# Side-chain substitutions in a minibinder against the repressor RspR

The binding site on RspR, an HTH-type transcriptional repressor from Bacillota, posed a problem of mixed chemistry. Its largely helical surface placed aromatic and aliphatic side chains among lysines, glutamates and asparagines, so a binder had to cover nonpolar groups without leaving their polar neighbors short of partners.

Target sequence: MEIQELQKRDNLSEKAYIAIKEMILSGRLKQGEAISINSMTEILGISRTPITNACQKLEFEKFLTIVPKQGVIVNSITIDDARELYELRAAIESYSAKRAFDNIKQSDIEILKESLKIQRKYVECGNVYEFMKEDTNFHKFLLSKYNNTQFFSVINTLYDRAFMASLKSGEKSKRLYNNLKEHENIIEALEKKDKDAFVEAVEINILNGFINLTGNYQFK

Starting 67-residue minibinder: DEDLRQVVRLWRADRGHFPFPGPAFIKTLLRRFAPDDPELAAAGDRFRDLSRDDQERFFEALLRASR

Modelled complex:
């Protein structure tokens, strides 16, 4: 078997992975919902083997649980899961912020300001999903200034599972405006060239995201 | 140029639901490296909807323009 044919097989498994993850994160597959492998082949137009391989990866990443002979169950995020995710986010992003500070240029600050304009637009029109997407882009841009691909691999799963927690809890307009203010504080610390304030503002923004979840989370 | 190559490396590593780079960064990269290329700007506006191969071609074109 040629390497090119192996790469084509991996491409179908990757397409299935992305598609199934999108169904989970869009809410088309709800947390706690069960779906059979056969149903997924019908929905995606992809055969069973690539779908099974994708589900194994998604199970390892804790998005779903494979139930032998029955299919998969979409995992439900607990408050303890969310705490651990946000603590790990804070550890990675705060460390990255500290290491990247001296490399952040005025042109980088202008990119962050443009992101904030996009975020404000979505807050004002009430588009929670697009706001969360741009919030993630804001944080990933900051993370990119440290240039660590292992951080990107780890952080993607954390952002995606944190997004699942946000879908379950719901989002309030006041939190979105407070999140905008927290991003403004990050930019202000960068403009003042205050490293300690910058790192603290990044950490506070992340921790307030978790605190907001606890106020909205349904545990009963 | 090296900054742009780093963006490509991070893009290849990102399997997240909201992948890097975001539209603010793409807009800035286009403005800086390909300000007079409307076809590339249109591709950048649709970046997340492009196939992975077309995303690769977008970055290749942007790298060429950055010289």
């Amino acid at each position: 078997m040629e390497i090119q044919e192996l790469q084509k097989r991996d491409n179908l498994s990757e397409k299935a992975y992305i598609a199934i993850k999108e169904m989970i994160l869009s809410g088309r597959l709800k947390q706690g919902e069960a779906i059979s492998i056969n149903s997924m082949t019908e929905i995606l137009g992809i055969s069973r083997t690539p779908i099974t391989n994708a589900c194994q990866k998604l199970e390892f990443e804790k998005f779903l649980t494979i139930v032998p002979k029955q299919g998969v169950i979409v995992n439900s995020i607990t408050i303890d899961d969310a705490r651990e995710l946000y603590e790990l986010r804070a550890a990675i992003e705060s460390y990255s912020a500290k290491r990247a500070f001296d490399n952040i240029k005025q042109s980088d600050i202008e990119i962050l300001k443009e992101s904030l304009k996009i975020q404000r637009k979505y807050v004002e029109c009430g588009n929670v999903y697009e706001f969360m997407k741009e919030d993630t882009n804001f944080h990933k841009f900051l993370l990119s200034k440290y240039n660590n691909t292992q951080f990107f691999s780890v952080i993607n799963t954390l952002y995606d599972r944190a997004f699942m927690a946000s879908l379950k809890s719901g989002e309030k307009s006041k939190r979105l405006y407070n999140n905008l203010k927290e991003h403004e504080n990050i930019i202000e610390a960068l403009e003042k060239k205050d490293k300690d304030a910058f790192v603290e503002a990044v950490e506070i923004n992340i921790l307030n995201g978790f605190i907001n979840l606890t106020g909205n989370y349904q545990f009963k | 140029d090296e900054d742009l190559r780093q963006v490509v490396r991070l893009w290849r590593a990102d399997r997240g639901h909201f992948p890097f780079p975001g539209p603010a960064f793409i807009k800035t990269l286009l403005r800086r490296f390909a300000p007079d290329d409307p076809e590339l700007a249109a591709a950048g506006d649709r970046f997340r909807d492009l196939s992975r191969d077309d995303q690769e071609r977008f970055f290749e074109a942007l790298l060429r323009a950055s010289r």

All structures and binding effects described here were computed, not measured. The starting binder met the target mainly through helix 1, helix 2 and the loop between them. Each variant carried one substitution and was compared with the parent sequence, meaning the best design up to that point.

## Phenylalanine 18 to histidine

Changing phenylalanine 18 to histidine left predicted affinity about the same, and the parent sequence was kept. In the binder's loop, the phenyl ring had rested against target Tyr129, Lys133, Thr136 and Phe163. The smaller, more polar imidazole lost Tyr129 but retained the others and the backbone hydrogen bond to target Lys140, which apparently sufficed.

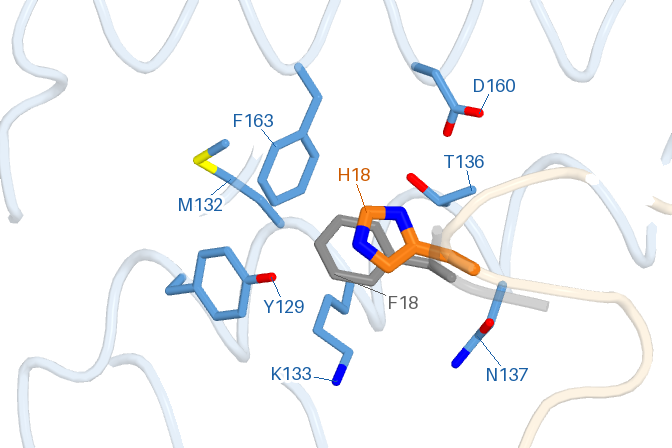
Phenylalanine 18 to histidine, with the old side chain in gray, the new one in orange and target residues, including Tyr129, Lys133, Thr136 and Phe163, in blue. Only one of the repeated predictions is pictured each time, with dashes for its possible hydrogen bonds; only those that persist from model to model count as bonds in the text.

## Aspartate 14 to serine

Predicted affinity decreased on changing aspartate 14 to serine. This loop aspartate had formed a salt bridge with target Lys140, hydrogen-bonded to Asn156 and touched Phe152, whereas serine offered only a hydrogen bond to Lys140. Binder His17 also lost its hydrogen bonds to target Glu22 and Tyr129. New backbone bonds nearby seemingly did not compensate.

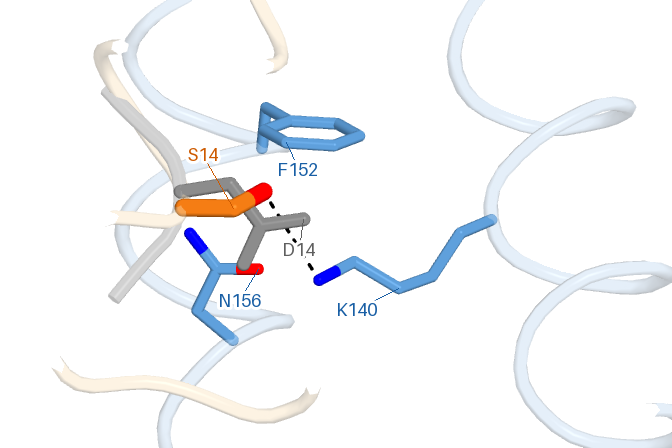
Aspartate 14 to serine, beside target Lys140, Phe152 and Asn156.

## Alanine 13 to glutamine

The substitution of alanine 13 to glutamine made the design more likely to bind, by the model, and this variant became the parent sequence. In helix 1, alanine had simply rested against target Thr149. The longer glutamine hydrogen-bonded to that residue's backbone, a plausible source of the gain, although a backbone bond also appeared between binder Gly22 and target Asn137.

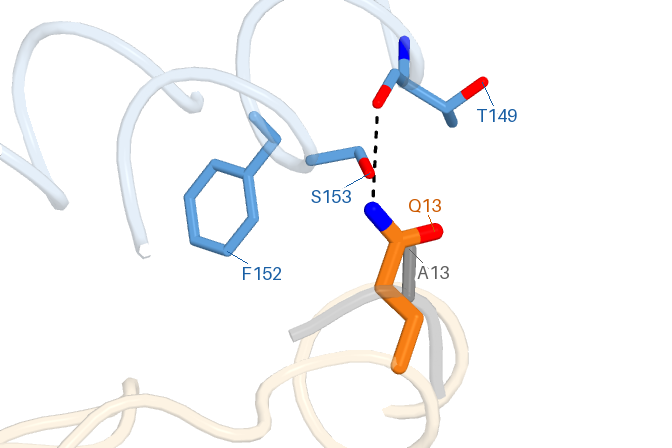
Alanine 13 to glutamine, near target Thr149, Phe152 and Ser153.

## Phenylalanine 25 to valine

With phenylalanine 25 changed to valine, predicted affinity was higher, and the substitution was carried forward. The ring on helix 2 had contacted target Ile111 and Phe141, while valine reached only Phe141. Binder Pro23 meanwhile gained contact with target Ile118, suggesting that a smaller side chain let the helix settle more favorably.

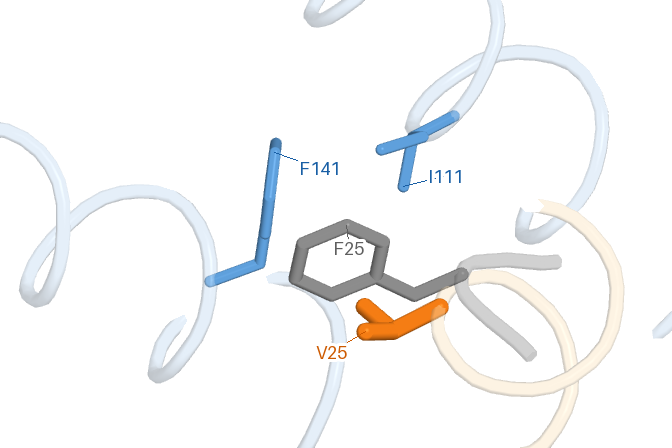
Phenylalanine 25 to valine, with target Ile111 and Phe141.

## Proline 21 to glycine

Changing proline 21 to glycine lowered predicted affinity sharply. This loop proline had only grazed target Asn137, and glycine made no consistent contact. The binder nevertheless shifted on the target, and its Asp14 lost the salt bridge to target Lys140. Proline restricts the backbone while glycine frees it, so the proline probably held the loop in shape.

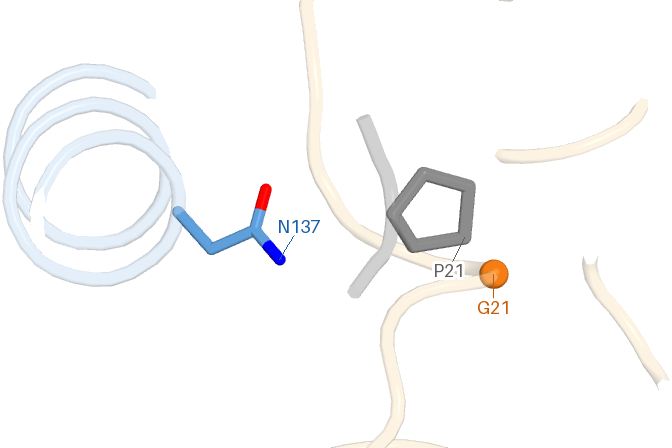
Proline 21 to glycine, shown with target Asn137.

## Glutamine 13 to leucine

The glutamine 13 to leucine variant was about as likely to bind, by the model, as the parent sequence, which was retained. In that parent's structure, the helix 1 glutamine lay against target Phe152 without its earlier hydrogen bond. Leucine leaned on target Thr149 instead, apparently an even exchange of packing partners.

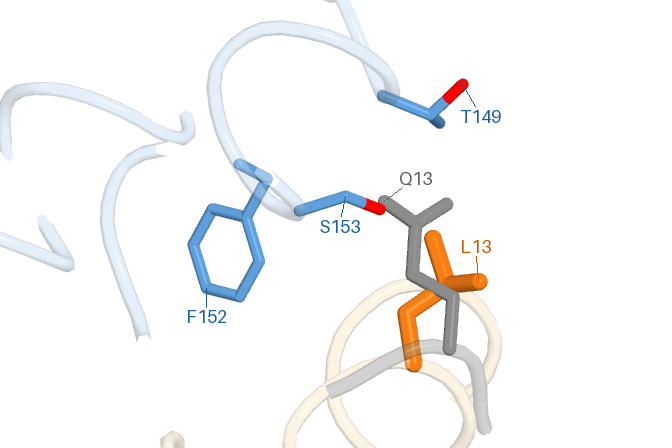
Glutamine 13 to leucine, alongside target Thr149, Phe152 and Ser153.

## Phenylalanine 18 to isoleucine

Predicted affinity held steady when phenylalanine 18 was changed to isoleucine, and the substitution was not adopted. The branched side chain gave up target Tyr129 and Met132 but kept Lys133, Thr136 and Phe163, and the backbone bond to Lys140 persisted. Aromaticity therefore seemed dispensable at this loop position.

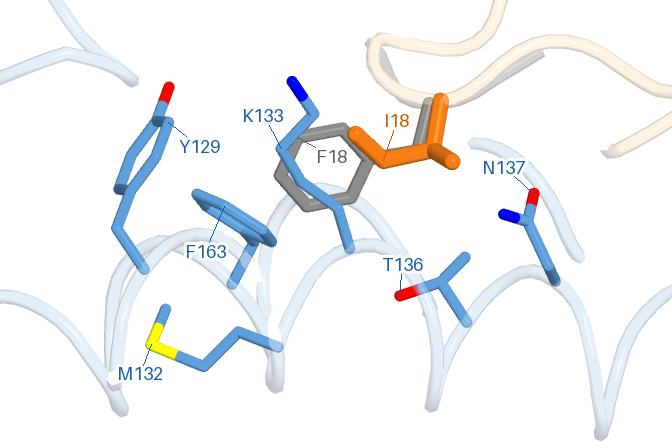
Phenylalanine 18 to isoleucine, among target Tyr129, Met132, Lys133, Thr136 and Phe163.

## Threonine 28 to alanine

Changing threonine 28 to alanine increased predicted affinity and gave a new parent sequence. Both residues sat against target Ile111 from helix 2, so the contacts did not explain the gain. Alanine favors helices more than threonine does and brings no hydroxyl to a nonpolar neighbor, and either property may have helped.

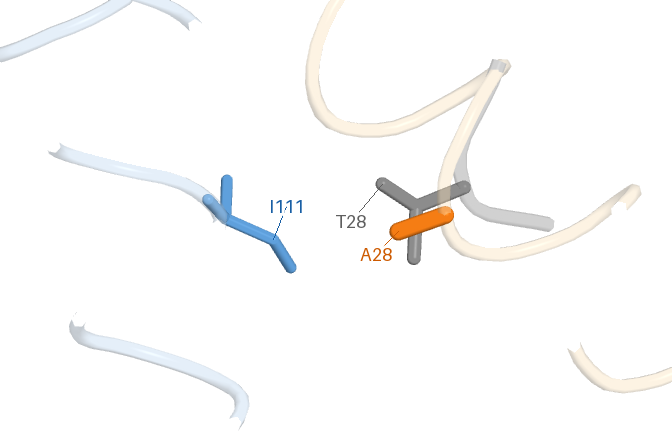
Threonine 28 to alanine, next to target Ile111.

## Leucine 10 to isoleucine

The substitution of leucine 10 to isoleucine had no clear effect on predicted affinity, so leucine stayed. From helix 1, either isomer covered target Ser144 and Phe152, suggesting that the position of the branch mattered little. A new salt bridge between binder Asp3 and target Lys145 brought no evident net benefit.

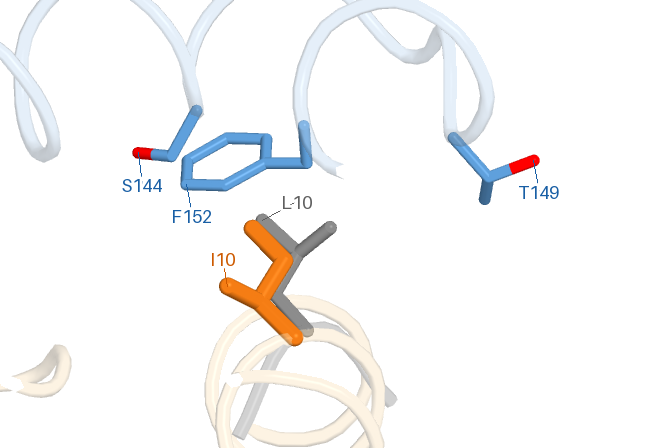
Leucine 10 to isoleucine, facing target Ser144, Thr149 and Phe152.

## Phenylalanine 20 to arginine

With phenylalanine 20 changed to arginine, the design was far less likely to bind, by the model. This loop phenylalanine had nestled among target Lys140, Phe141 and Phe152. Arginine still touched Lys140 and Phe152 and hydrogen-bonded to the Lys140 backbone, but it lost Phe141. A positive charge was probably costly in an aromatic patch bordered by a lysine.

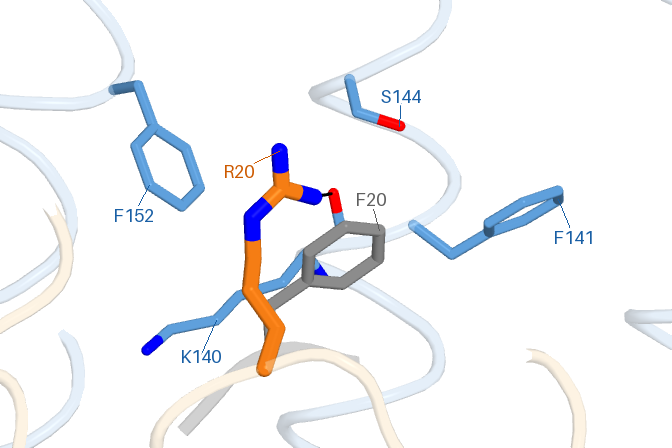
Phenylalanine 20 to arginine, with target Lys140, Phe141, Ser144 and Phe152.

## Aspartate 14 to asparagine

Predicted affinity was lower for the aspartate 14 to asparagine variant. The amide hydrogen-bonded to target Lys140 and Asn156 and stayed against Phe152, but could not form the salt bridge. As with serine, binder His17 lost its bonds to target Glu22 and Tyr129. Because asparagine nearly matches aspartate in shape, the negative charge seemed to be what this loop position needed.

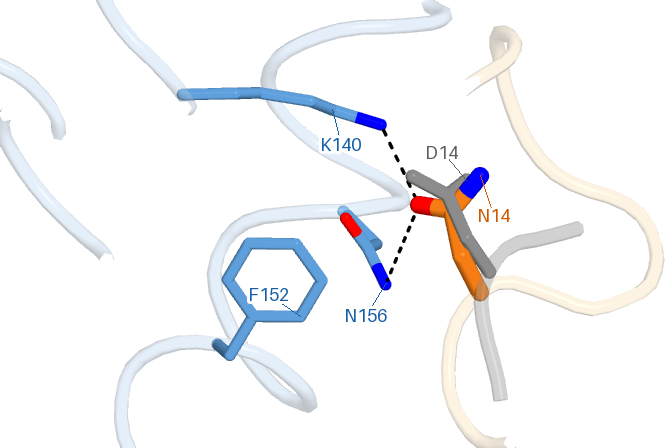
Aspartate 14 to asparagine, near target Lys140, Phe152 and Asn156.

## Glycine 22 to glutamine

Changing glycine 22 to glutamine decreased predicted affinity. At the end of the loop, glycine had scarcely met target Asn137, whereas glutamine lay against it and formed hydrogen bonds with it. However, binder Pro23 lost target Ile118 and Glu134, and binder Ala24 lost target Ser115. The added bulk may have displaced the start of helix 2, outweighing the new bonds.

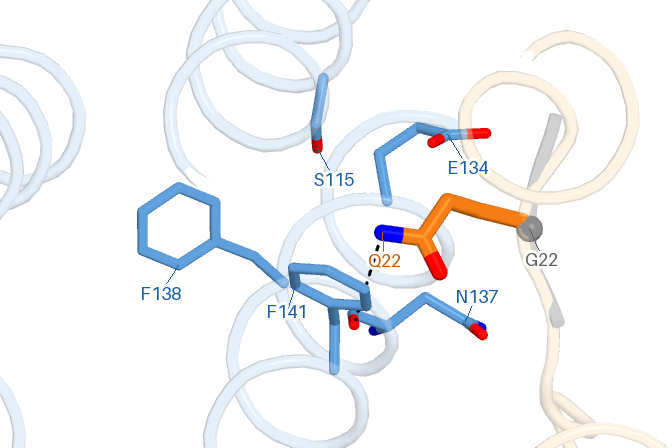
Glycine 22 to glutamine, amid target Ser115, Glu134, Asn137, Phe138 and Phe141.

## Histidine 17 to isoleucine

The histidine 17 to isoleucine variant roughly matched the parent sequence in predicted affinity and was set aside. The loop histidine had hydrogen-bonded to target Glu22 and Tyr129 and touched Leu25 and Phe163. Isoleucine instead packed against target Glu22, Leu25 and Asp160, keeping the backbone bond to Asp160. Packing could apparently stand in for the side-chain hydrogen bonds.

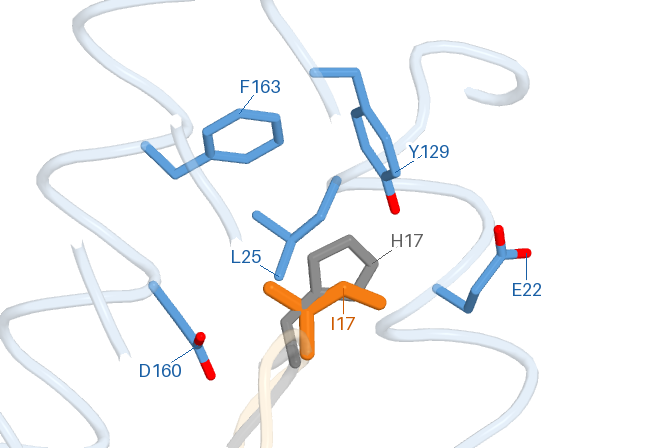
Histidine 17 to isoleucine, with target Glu22, Leu25, Tyr129, Asp160 and Phe163.

## Leucine 10 to methionine

Changing leucine 10 to methionine made little difference to predicted affinity, and leucine was again kept. The flexible thioether side chain reached the same target residues, Ser144 and Phe152. Together with the isoleucine variant, this suggested that helix 1 could present several medium-sized nonpolar residues here.

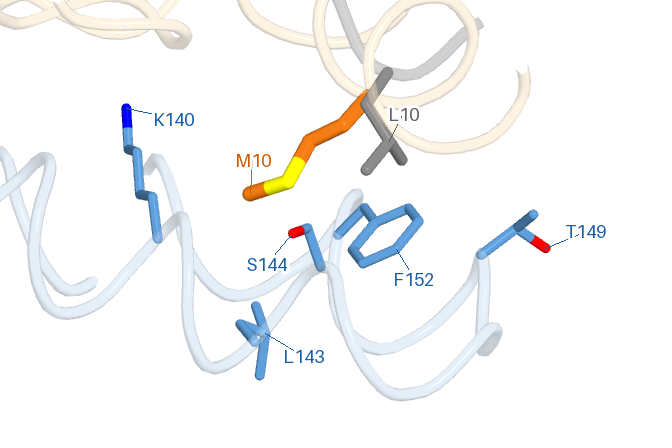
Leucine 10 to methionine, near target Lys140, Leu143, Ser144, Thr149 and Phe152.

## Phenylalanine 20 to proline

Predicted affinity decreased steeply on changing phenylalanine 20 to proline. The residue's packing against target Lys140, Phe141 and Phe152 disappeared, replaced only by a backbone hydrogen bond to Asn137, and neighboring loop contacts rearranged. Proline was probably too short to fill the aromatic patch and may also have distorted the loop.

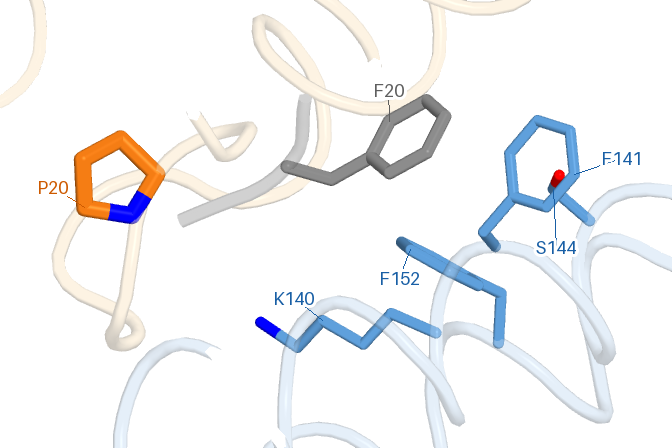
Phenylalanine 20 to proline, shown with target Lys140, Phe141, Ser144 and Phe152.

## Glutamine 13 to alanine

Returning glutamine 13 to alanine left predicted affinity essentially unchanged, and glutamine remained in the parent sequence. Glutamine had hydrogen-bonded to the backbone of target Thr149 and touched Phe152, while alanine had no lasting contact. The contacts did not explain this tolerance, and the earlier advantage of glutamine may have depended on the rest of the sequence or been less secure than it appeared.

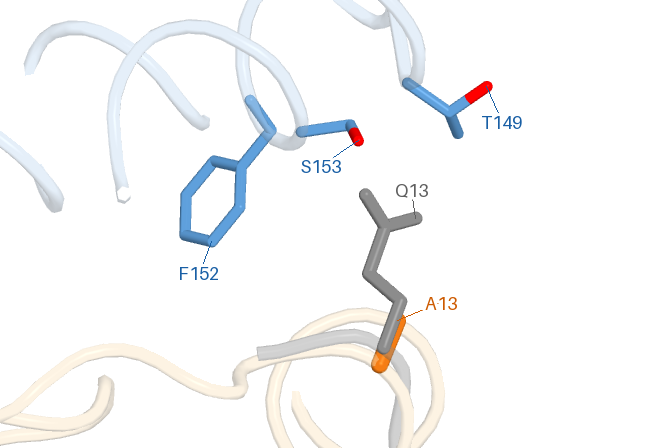
Glutamine 13 to alanine, with target Thr149, Phe152 and Ser153.

## Phenylalanine 18 to aspartate

The phenylalanine 18 to aspartate variant was much less likely to bind, by the model. The ring had spanned target Tyr129, Met132, Lys133, Thr136 and Phe163, but aspartate merely brushed Lys140. The binder moved to a different pose, and its Asp14 lost the salt bridge. Since histidine and isoleucine had been tolerated, the likely problem was the cost of burying a short, charged side chain.

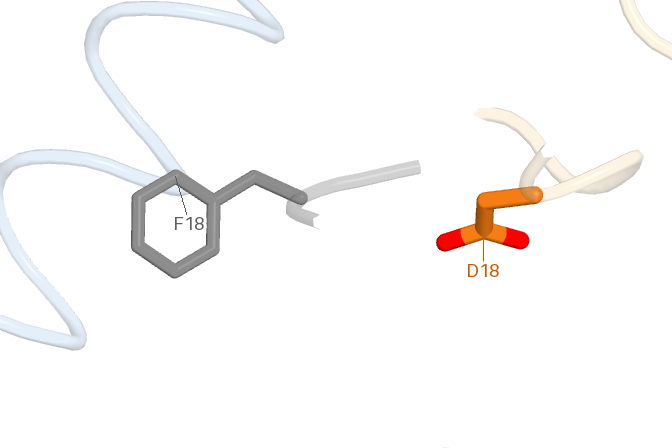
Phenylalanine 18 to aspartate, with the parent binder superimposed on the variant.

## Proline 23 to arginine

Predicted affinity stayed level when proline 23 was changed to arginine, and the parent sequence stood. At the start of helix 2, proline had contacted target Ile118 and Glu134. Arginine kept Ile118 and made a backbone hydrogen bond to Glu134, but no salt bridge. Unlike binder Pro21, this proline appeared replaceable.

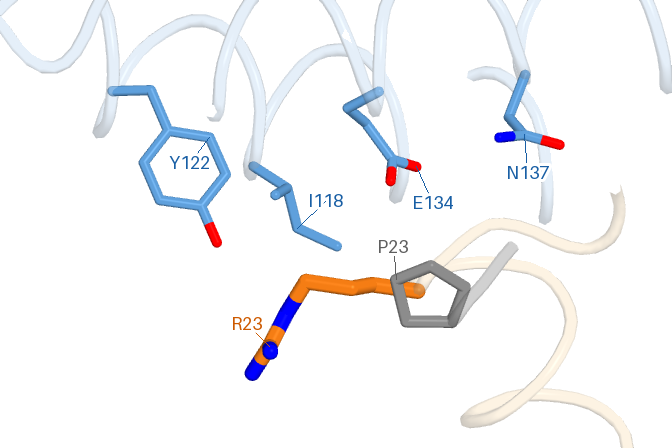
Proline 23 to arginine, beside target Ile118, Tyr122, Glu134 and Asn137.

## The resulting design and the preferences of the site

The best design combined alanine 13 to glutamine, phenylalanine 25 to valine and threonine 28 to alanine. Its predicted affinity was far higher than that of the starting design, and its interface was modelled with confidence.

Final sequence: DEDLRQVVRLWRQDRGHFPFPGPAVIKALLRRFAPDDPELAAAGDRFRDLSRDDQERFFEALLRASR

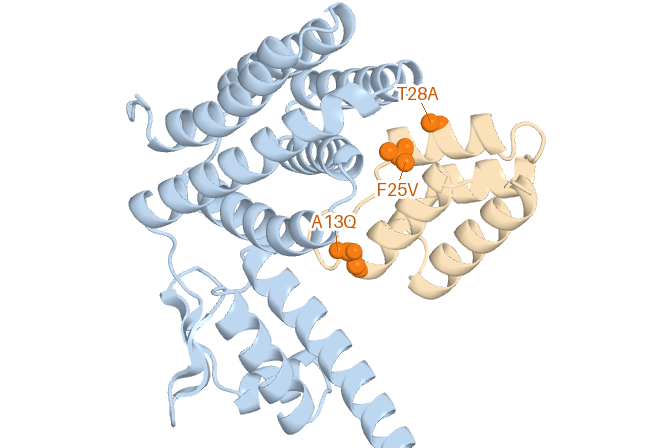
The whole final complex, with the target in pale blue, the binder in pale orange and the side chains that differ from the start as orange spheres.

The predictions pointed to the binder's loop as the core of the interface. They favored aspartate at position 14, paired with target Lys140, and phenylalanine at position 20, set against target Phe141 and Phe152. Binder position 18 called for a sizeable, uncharged side chain over target Lys133, Thr136 and Phe163, with phenylalanine, histidine and isoleucine scoring alike. Binder Pro21 and Gly22 were preferred despite making little contact, probably because they shaped the loop and its entry into helix 2.

On helix 2, the predictions favored compact nonpolar residues, with Val25 facing target Phe141 and Ala28 facing target Ile111. Binder position 10 accepted each medium-sized hydrophobic residue tried, positions 17 and 23 each tolerated a very different side chain, and the preference for glutamine at position 13 was uncertain. The changes to avoid, by the model, were neutralizing position 14, placing aspartate at 18, putting arginine or proline at 20, loosening position 21 with glycine and adding bulk at 22.